The surface of the target that the binder covered was a largely greasy helical face, rich in leucine, isoleucine and valine, bordered by loops carrying a proline, a serine and an acidic residue. The target was sporulation initiation phosphotransferase F, a bacterial response-regulator protein of the relay that controls sporulation. The binder was a three-helix minibinder of 63 residues.

Target sequence: MKRILVVEDDNSLSVLLRLIMKVQQEDWDVSSAATGVEALSQVEKFHPDLILLDIMMPEMDGLEVARRLHGDERYKDQKIVILSALNDAETQRKAKEAGVLEYWTKPISPDELREGMLRVLGPEEGDLL

Starting binder sequence: DSDDESADEFIEALLEALEEPGGDAEAIEAAMKYVEKNVPDEERKERILERLREMQREIDARQ

The two are predicted to dock like this:
């Protein structure tokens, strides 16, 4: 069973992503957070295998969430993927510097979502080499 | 381009998922809000919204 945390301030999209992910893979346990602060709390409580993280959030944006987690020894290896409407090169560069695994743009097709999720969650890191 | 195809495929997956579990009023309401915001073609939007309204009526009837 894989634990996935969806960090998205649009409640409608958050509900729908959780629904689609559960249909795509029934052994995915999906939880959500609507703010960066809530996301940091949920990491400690839920222990996600992957965080699917929007950037555009009030007060604490997703890049700051990623920097805080990867700056903490407890979570330096936390798998984070960005899913955002932002697509500019500067934002993608900042995400790479924050250590995110991949950068996905909205909108995302169900096939792209499933394939991306399986790619980042599937084999152990050693198996990818 | 590929963004339009991705949005269309996402919406079709939503519709399939909503039909299977025997209804979740919260999910149907979320889908209607998403479709109103993210489907630019008015004719397609109305077809999808009508299908979602039918699902909502079916849930209401089962109660």
């Amino acid at each position: 069973m894989k634990r996935i945390l969806v960090v998205e301030d649009d409640n409608s999209l958050s509900v729908l992503l959780r629904l689609i992910m559960k249909v795509q893979q029934e052994d995915w346990d999906v939880s959500s957070a609507a703010t960066g602060v809530e996301a940091l709390s949920q990491v400690e409580k839920f222990h996600p295998d992957l965080i699917l993280l929007d950037i555009m959030m009030p007060e604490m944006d997703g890049l700051e969430v990623a920097r805080r987690l990867h700056g903490d020894e407890r979570y330096k290896d936390q798998k984070i993927v960005i899913l955002s409407a932002l697509n500019d090169a500067e934002t993608q560069r900042k995400a790479k510097e924050a250590g995110v695994l991949e950068y996905w743009t909205k909108p995302i097709s169900p096939d792209e979502l499933r394939e991306g999720m399986l790619r980042v969650l599937g084999p152990e890191e050693g198996d990818l080499l | 381009d590929s963004d339009d195809e991705s949005a269309d495929e996402f919406i079709e997956a939503l519709l399939e998922a909503l039909e299977e579990p025997g209804g979740d009023a919260e999910a149907i309401e979320a889908a209607m809000k998403y479709v109103e915001k993210n489907v630019p073609d008015e004719e397609r939007k109305e077809r999808i919204l009508e299908r979602l309204r039918e699902m909502q009526r079916e849930i209401d009837a089962r109660q």

Helix 1 of the binder supplied most of the starting interface. Binder F10 sat against target L13, L16, L17 and I20, with binder L14, A17 and L18 continuing along the same face to target V23. Nearer the start of the helix, binder D3, S6, A7, E9 and A13 lined the target's P107–P110 stretch. From helix 2, binder A30 and Y34 covered target S12, V15, L13 and L16, while binder K37 formed a salt bridge with target D10.

All structures here were computed, and each effect was inferred by comparing a structure prediction model's scores for the interfaces, not by measurement. Whether any of these designs truly binds is unknown. Each mutant was compared with the baseline, the best design so far.

## E9A, A17G and A27L

Shown here is the binder carrying E9A, A17G and A27L, which was predicted to underperform the baseline in binding the target. The baseline was kept. Binder E9 had touched target S109 and P110, A17 had covered target L19 and V23, and A27 had only grazed V15, L16 and L19. The mutant's pose was too uncertain to assign new contacts. Lost side-chain bulk at positions 9 and 17 may have contributed, but the three effects could not be separated.

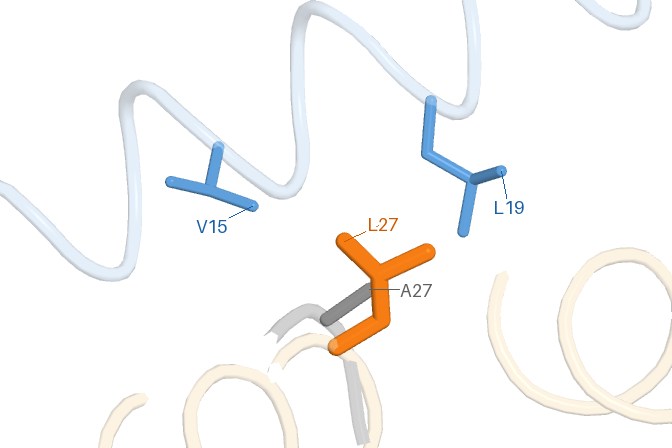
Close-up of A27L, with the old side chain in gray, the new one in orange and target residues V15 and L19 in blue. Here and below, any dashes link polar atoms that lie close in one sampled model; some don't hold up in repeat predictions, and the text doesn't count them.

## F10H and A13S

Scoring F10H and A13S together suggested poorer predicted binding to the target, so the baseline stood. Binder F10 had filled the patch formed by target L13, L16, L17 and I20, and A13 had rested on target P110. No reliable placement was obtained for either new residue. Both replacements were more polar than the originals, which probably suited these greasy surroundings less well.

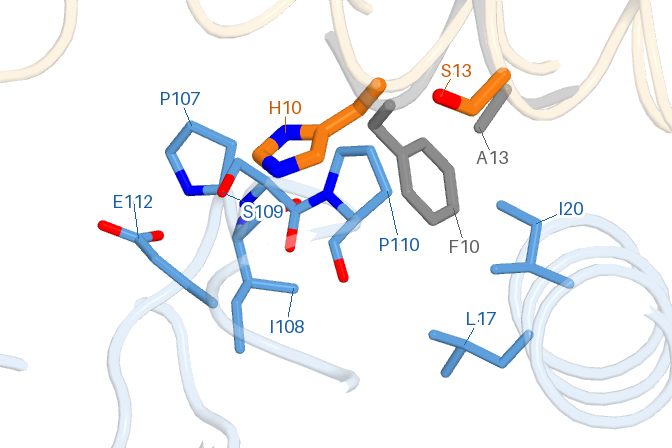
Close-up of F10H and A13S, laid onto the earlier design's pose, near target residues L17, I20, P107, I108, S109, P110 and E112.

## D3A, S6K and K37R

Computationally, the binder carrying D3A, S6K and K37R bound favorably compared with the baseline, and it became the new baseline. A3 kept the contact with target P107. K6 gave up target I108 but retained P107 and S109, and added a salt bridge with target E112. R37 preserved the salt bridge with target D10. The new charge pairing at position 6 plausibly helped, though the replacements were not tested apart.

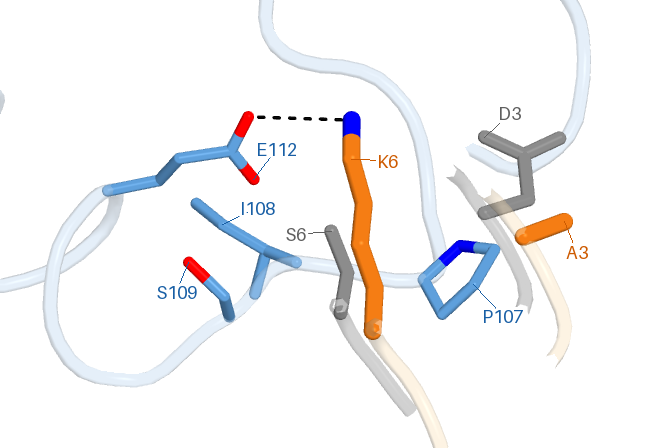
Close-up of S6K and D3A, with target residues P107, I108, S109 and E112.

## A3F, A7E and A13I

It was through A3F, A7E and A13I that the binder was modified next, and its predicted affinity for the target fell sharply. The baseline was retained. All three alanines had sat against target prolines: A3 and A7 on P107, A13 on P110. The mutant's contacts could not be placed with confidence. Larger side chains may have been hard to fit at these close-packed positions, but no single replacement could be blamed.

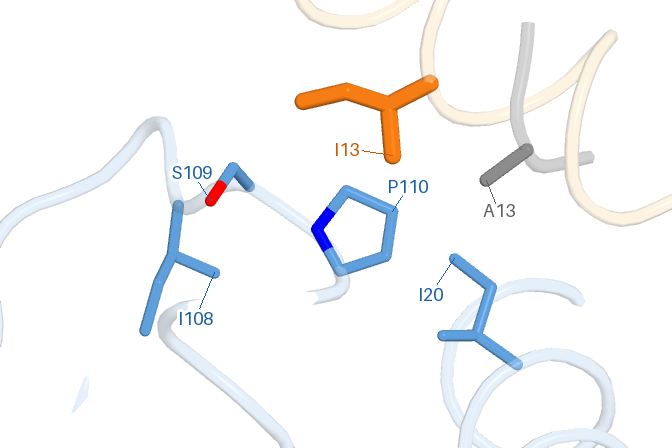
Close-up of A13I, with target residues I20, I108, S109 and P110.

## E20Q and A27Q

What E20Q and A27Q produced together, where the target was concerned, was tighter predicted binding, and the mutant became the new baseline. Position 20, on helix 1, had no steady target contact before or after. On helix 2, A27 had only skimmed target V15, L16 and L19, whereas Q27 settled against L19. The longer side chain may have helped by reaching the target more firmly, although E20Q could also have contributed.

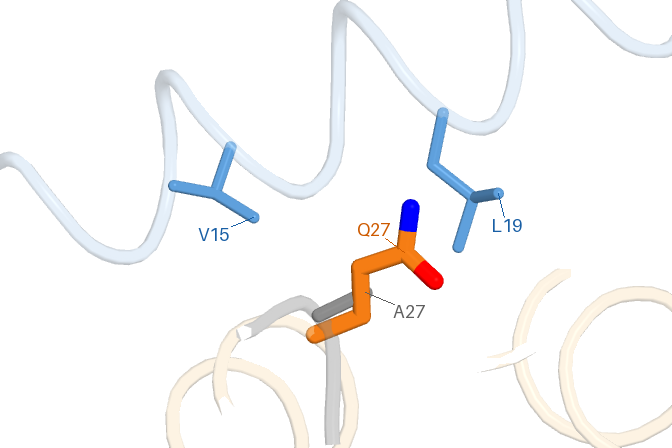
Close-up of A27Q, with target residues V15 and L19.

## F10Y, A30S and Y34I

F10Y, A30S and Y34I left the binder's predicted hold on the target, versus the baseline, much looser, and were not carried forward. Before the change, binder F10 lay on target L16, L17 and I20, A30 on S12, V15 and L16, and Y34 on L13 and L16. The new contacts were unresolved. Added hydroxyl groups at positions 10 and 30 may have been unwelcome beside greasy residues, but the loss belonged to the combination.

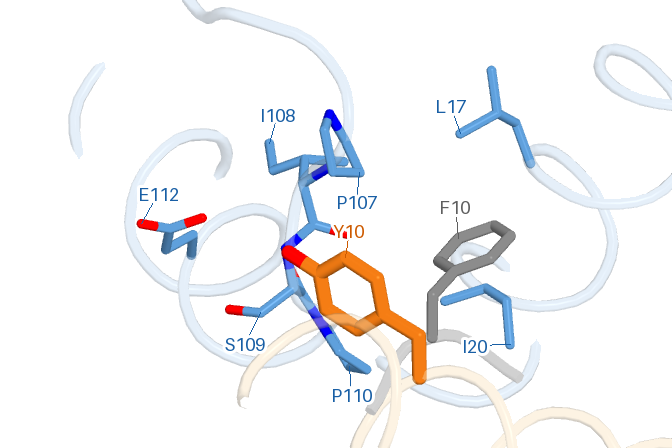
Close-up of F10Y, laid onto the earlier design's pose, near target residues L17, I20, P107, I108, S109, P110 and E112.

## L14V

Shown here is the binder carrying L14V, which was predicted to outperform the baseline in binding the target; it became the new baseline. The smaller V14 kept both of L14's contacts, target L16 and I20. Elsewhere, binder F10 gained target L13 while Q27 lost L19. A better fit for the shorter side chain is possible, but these mixed contact changes did not fully explain the gain.

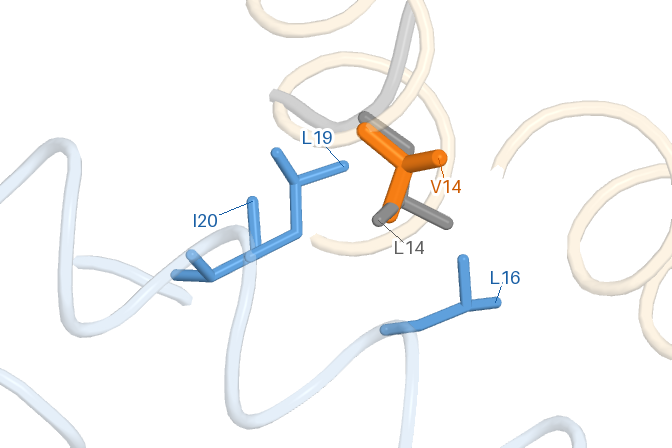
Close-up of L14V, with target residues L16, L19 and I20.

## A17I

Scoring A17I suggested essentially unchanged predicted binding to the target, and the baseline was kept. A17 had rested on target L19. The larger I17 touched L19, I20 and V23, yet this broader greasy contact brought no predicted advantage. The contacts alone did not explain why.

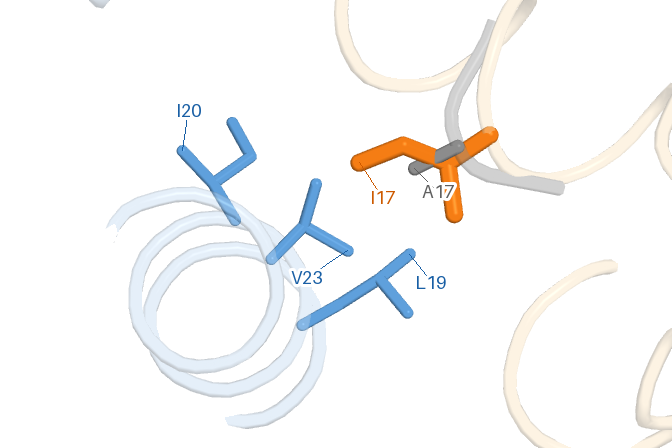
Close-up of A17I, with target residues L19, I20 and V23.

## A17G

Computationally, the binder carrying A17G bound unfavorably compared with the baseline, which remained in place. G17 only brushed target L19 and V23, where A17 had made a firmer contact with L19. Binder A13 gained a contact with target I20, but this did not offset the predicted loss. Removing the methyl group probably left too little side chain to cover L19.

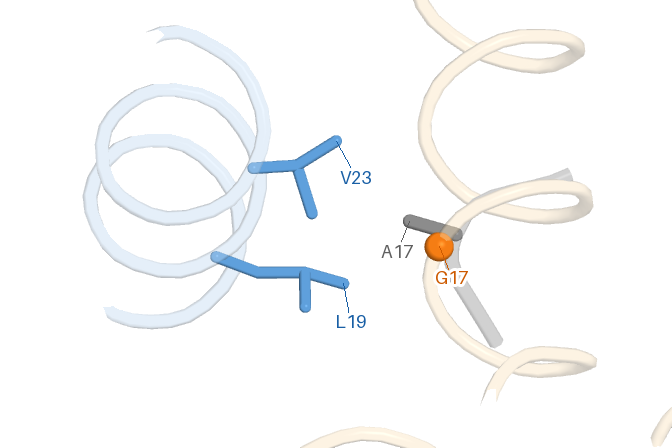
Close-up of A17G, with target residues L19 and V23.

## F10M and Q27H

It was through F10M and Q27H that the binder was modified here, and its predicted affinity for the target dropped by a large margin. The baseline stayed. M10 kept target I20 but exchanged L13, L16 and L17 for I108 and P110. H27 held V15 and added L19. Binder K33 gained target S12, while A7 lost P107. The retreat of residue 10 from the leucines was the likelier cause, though Q27H was not isolated.

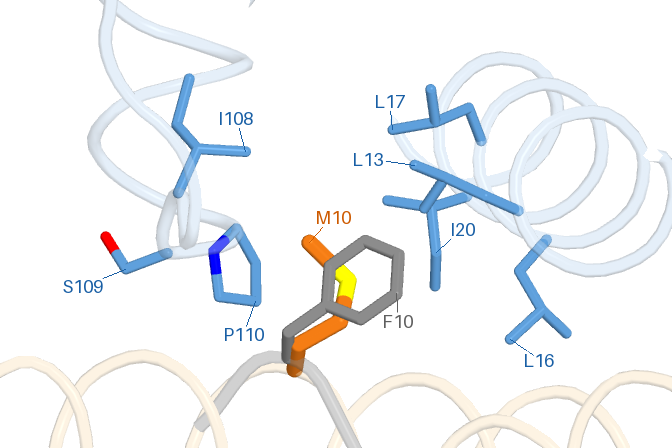
Close-up of F10M, with target residues L13, L16, L17, I20, I108, S109 and P110.

## A30P, A31G and R37E

What A30P, A31G and R37E produced, where the target was concerned, was far weaker predicted binding, so the baseline was unchanged. P30 still covered target S12, V15 and L16, and G31 still grazed L16. At position 37, however, a salt bridge with target D10 gave way to two like charges close together. That repulsion probably hurt, as might proline and glycine within a helix, but the shares were unknown.

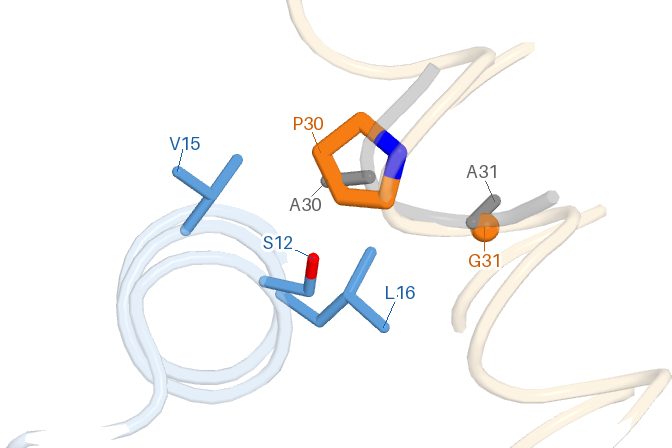
Close-up of A30P and A31G, with target residues S12, V15 and L16.

## P21V, R51K and I59Y

P21V, R51K and I59Y left the binder's predicted hold on the target, versus the baseline, tighter, and the mutant became the new baseline. P21 had no steady target contact; V21, near the end of helix 1, lightly touched target L19 and V23. Binder A17 also gained V23. Positions 51 and 59, on helix 3, stayed clear of the target. The added greasy contact may have helped, but the contributions were not separated.

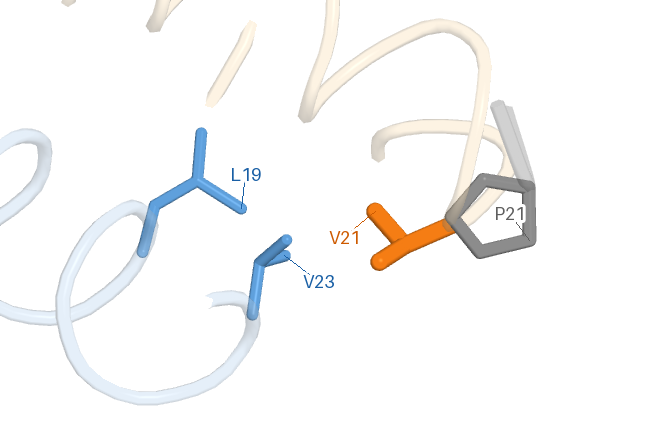
Close-up of P21V, with target residues L19 and V23.

## D8L and L18I

Shown here is the binder carrying D8L and L18I, which was predicted to match the baseline in binding the target, and it was not adopted. Position 8 made no steady target contact in either form. I18 touched target L19 more lightly than L18 had. Binder Q27 gained L19 and K33 gained S12, which may have compensated.

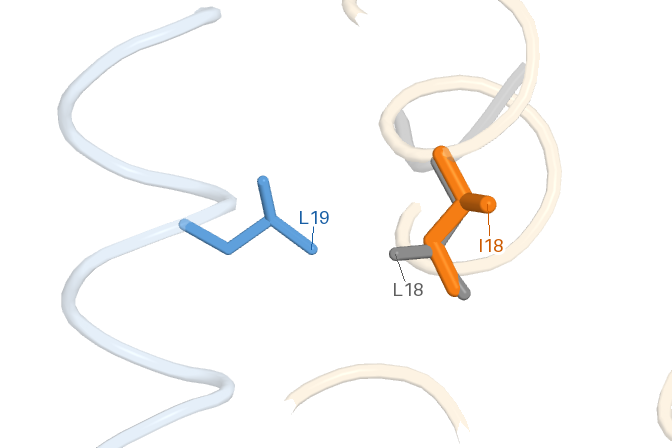
Close-up of L18I, with target residue L19.

## K6P, A7V and A17G

Scoring K6P, A7V and A17G suggested poorer predicted binding to the target, and the baseline held. P6 still met target P107 and S109 but lost E112 and its salt bridge. V7 kept P107, while G17 barely reached L19 and V23. Binder V21 gained L19, and A3 lost P107. The missing charge pair and the thinner contact at position 17 both plausibly contributed.

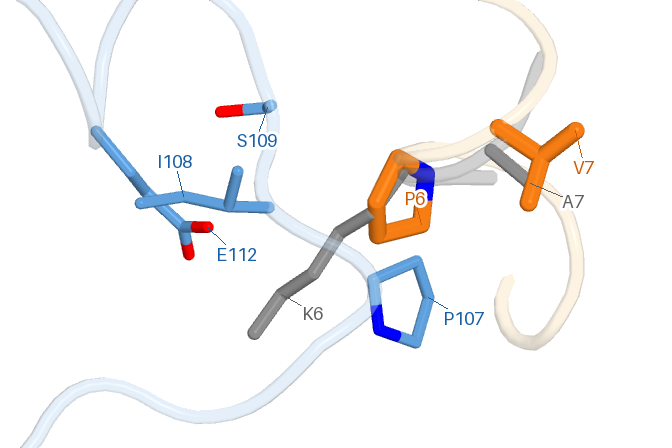
Close-up of K6P and A7V, with target residues P107, I108, S109 and E112.

## A3R, E9Y and R37M

Computationally, the binder carrying A3R, E9Y and R37M bound comparably to the baseline, which was kept. R3 stayed on target P107, and Y9 stayed on S109 and P110. M37 lost the salt bridge with target D10 and made no steady contact in its place. Either that bridge contributed little, or the other two replacements offset its loss.

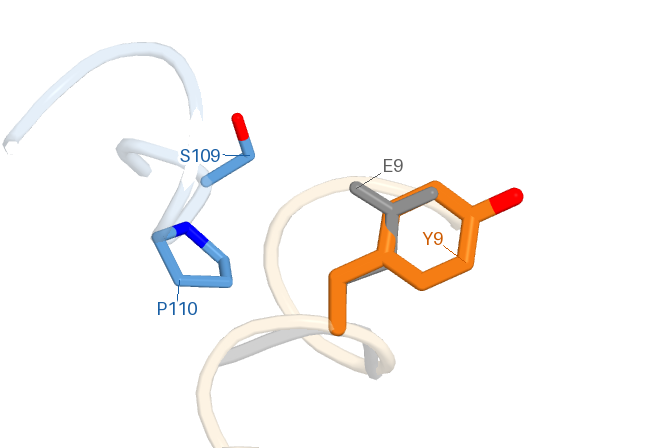
Close-up of E9Y, with target residues S109 and P110.

## F10L

It was through F10L alone that the binder was modified, and its predicted affinity for the target fell. The baseline was retained. L10 touched only target P110, abandoning L13, L16, L17 and I20. Leucine is greasy too, so greasiness alone was evidently not enough; the broad aromatic ring probably covered this patch better.

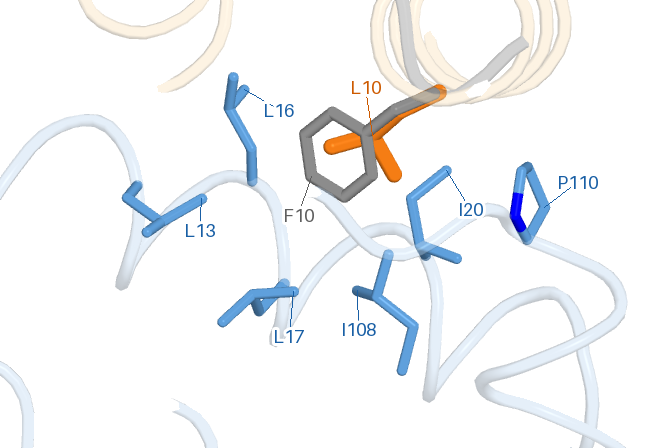
Close-up of F10L, with target residues L13, L16, L17, I20, I108 and P110.

## The best design and what the target favors

The best design overall was the mutant that had added P21V, R51K and I59Y to the earlier gains. It was predicted to bind far better than the starting binder.

Final binder sequence: DSADEKADEFIEAVLEALEQVGGDAEQIEAAMKYVERNVPDEERKERILEKLREMQREYDARQ

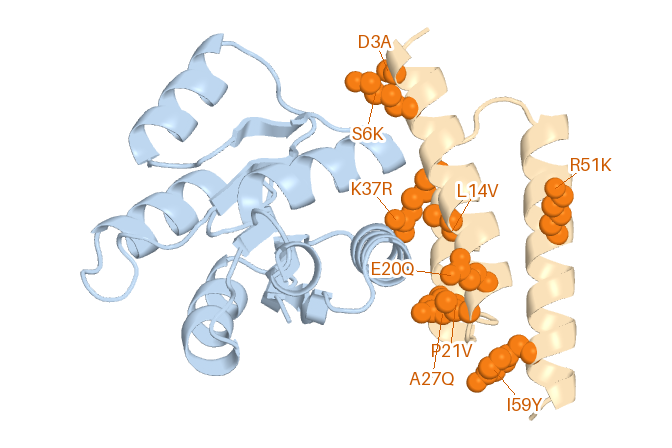
The whole final complex, with the target in pale blue, the binder in pale orange and the side chains that differ from the start as orange spheres.

The predictions favor a binder helix that lays phenylalanine at position 10 across target L13, L16, L17 and I20. Leucine there was worse on its own, and histidine, tyrosine and methionine all appeared in losing combinations. Beside it, valine at position 14 was favored over leucine. Position 17 needs at least a methyl group facing target L19: glycine was worse alone, while isoleucine merely matched alanine.

Near target P107–P110, lysine at position 6 is favored for its pairing with E112, although it arrived with other replacements. Alanine suits position 13, where serine and isoleucine both featured in losing mutants. Positions 3 and 9 look more tolerant, since arginine and tyrosine there belonged to a mutant that held level.

On helix 2, the predictions favor keeping A30 and Y34 against target S12, V15, L13 and L16, and glutamine at position 27, with the caution that none was tested alone. Position 37 should avoid negative charge near target D10; a positive charge fits, but may not be essential. Above all, the advice is to avoid polar or poorly covering side chains on the leucine-rich patch.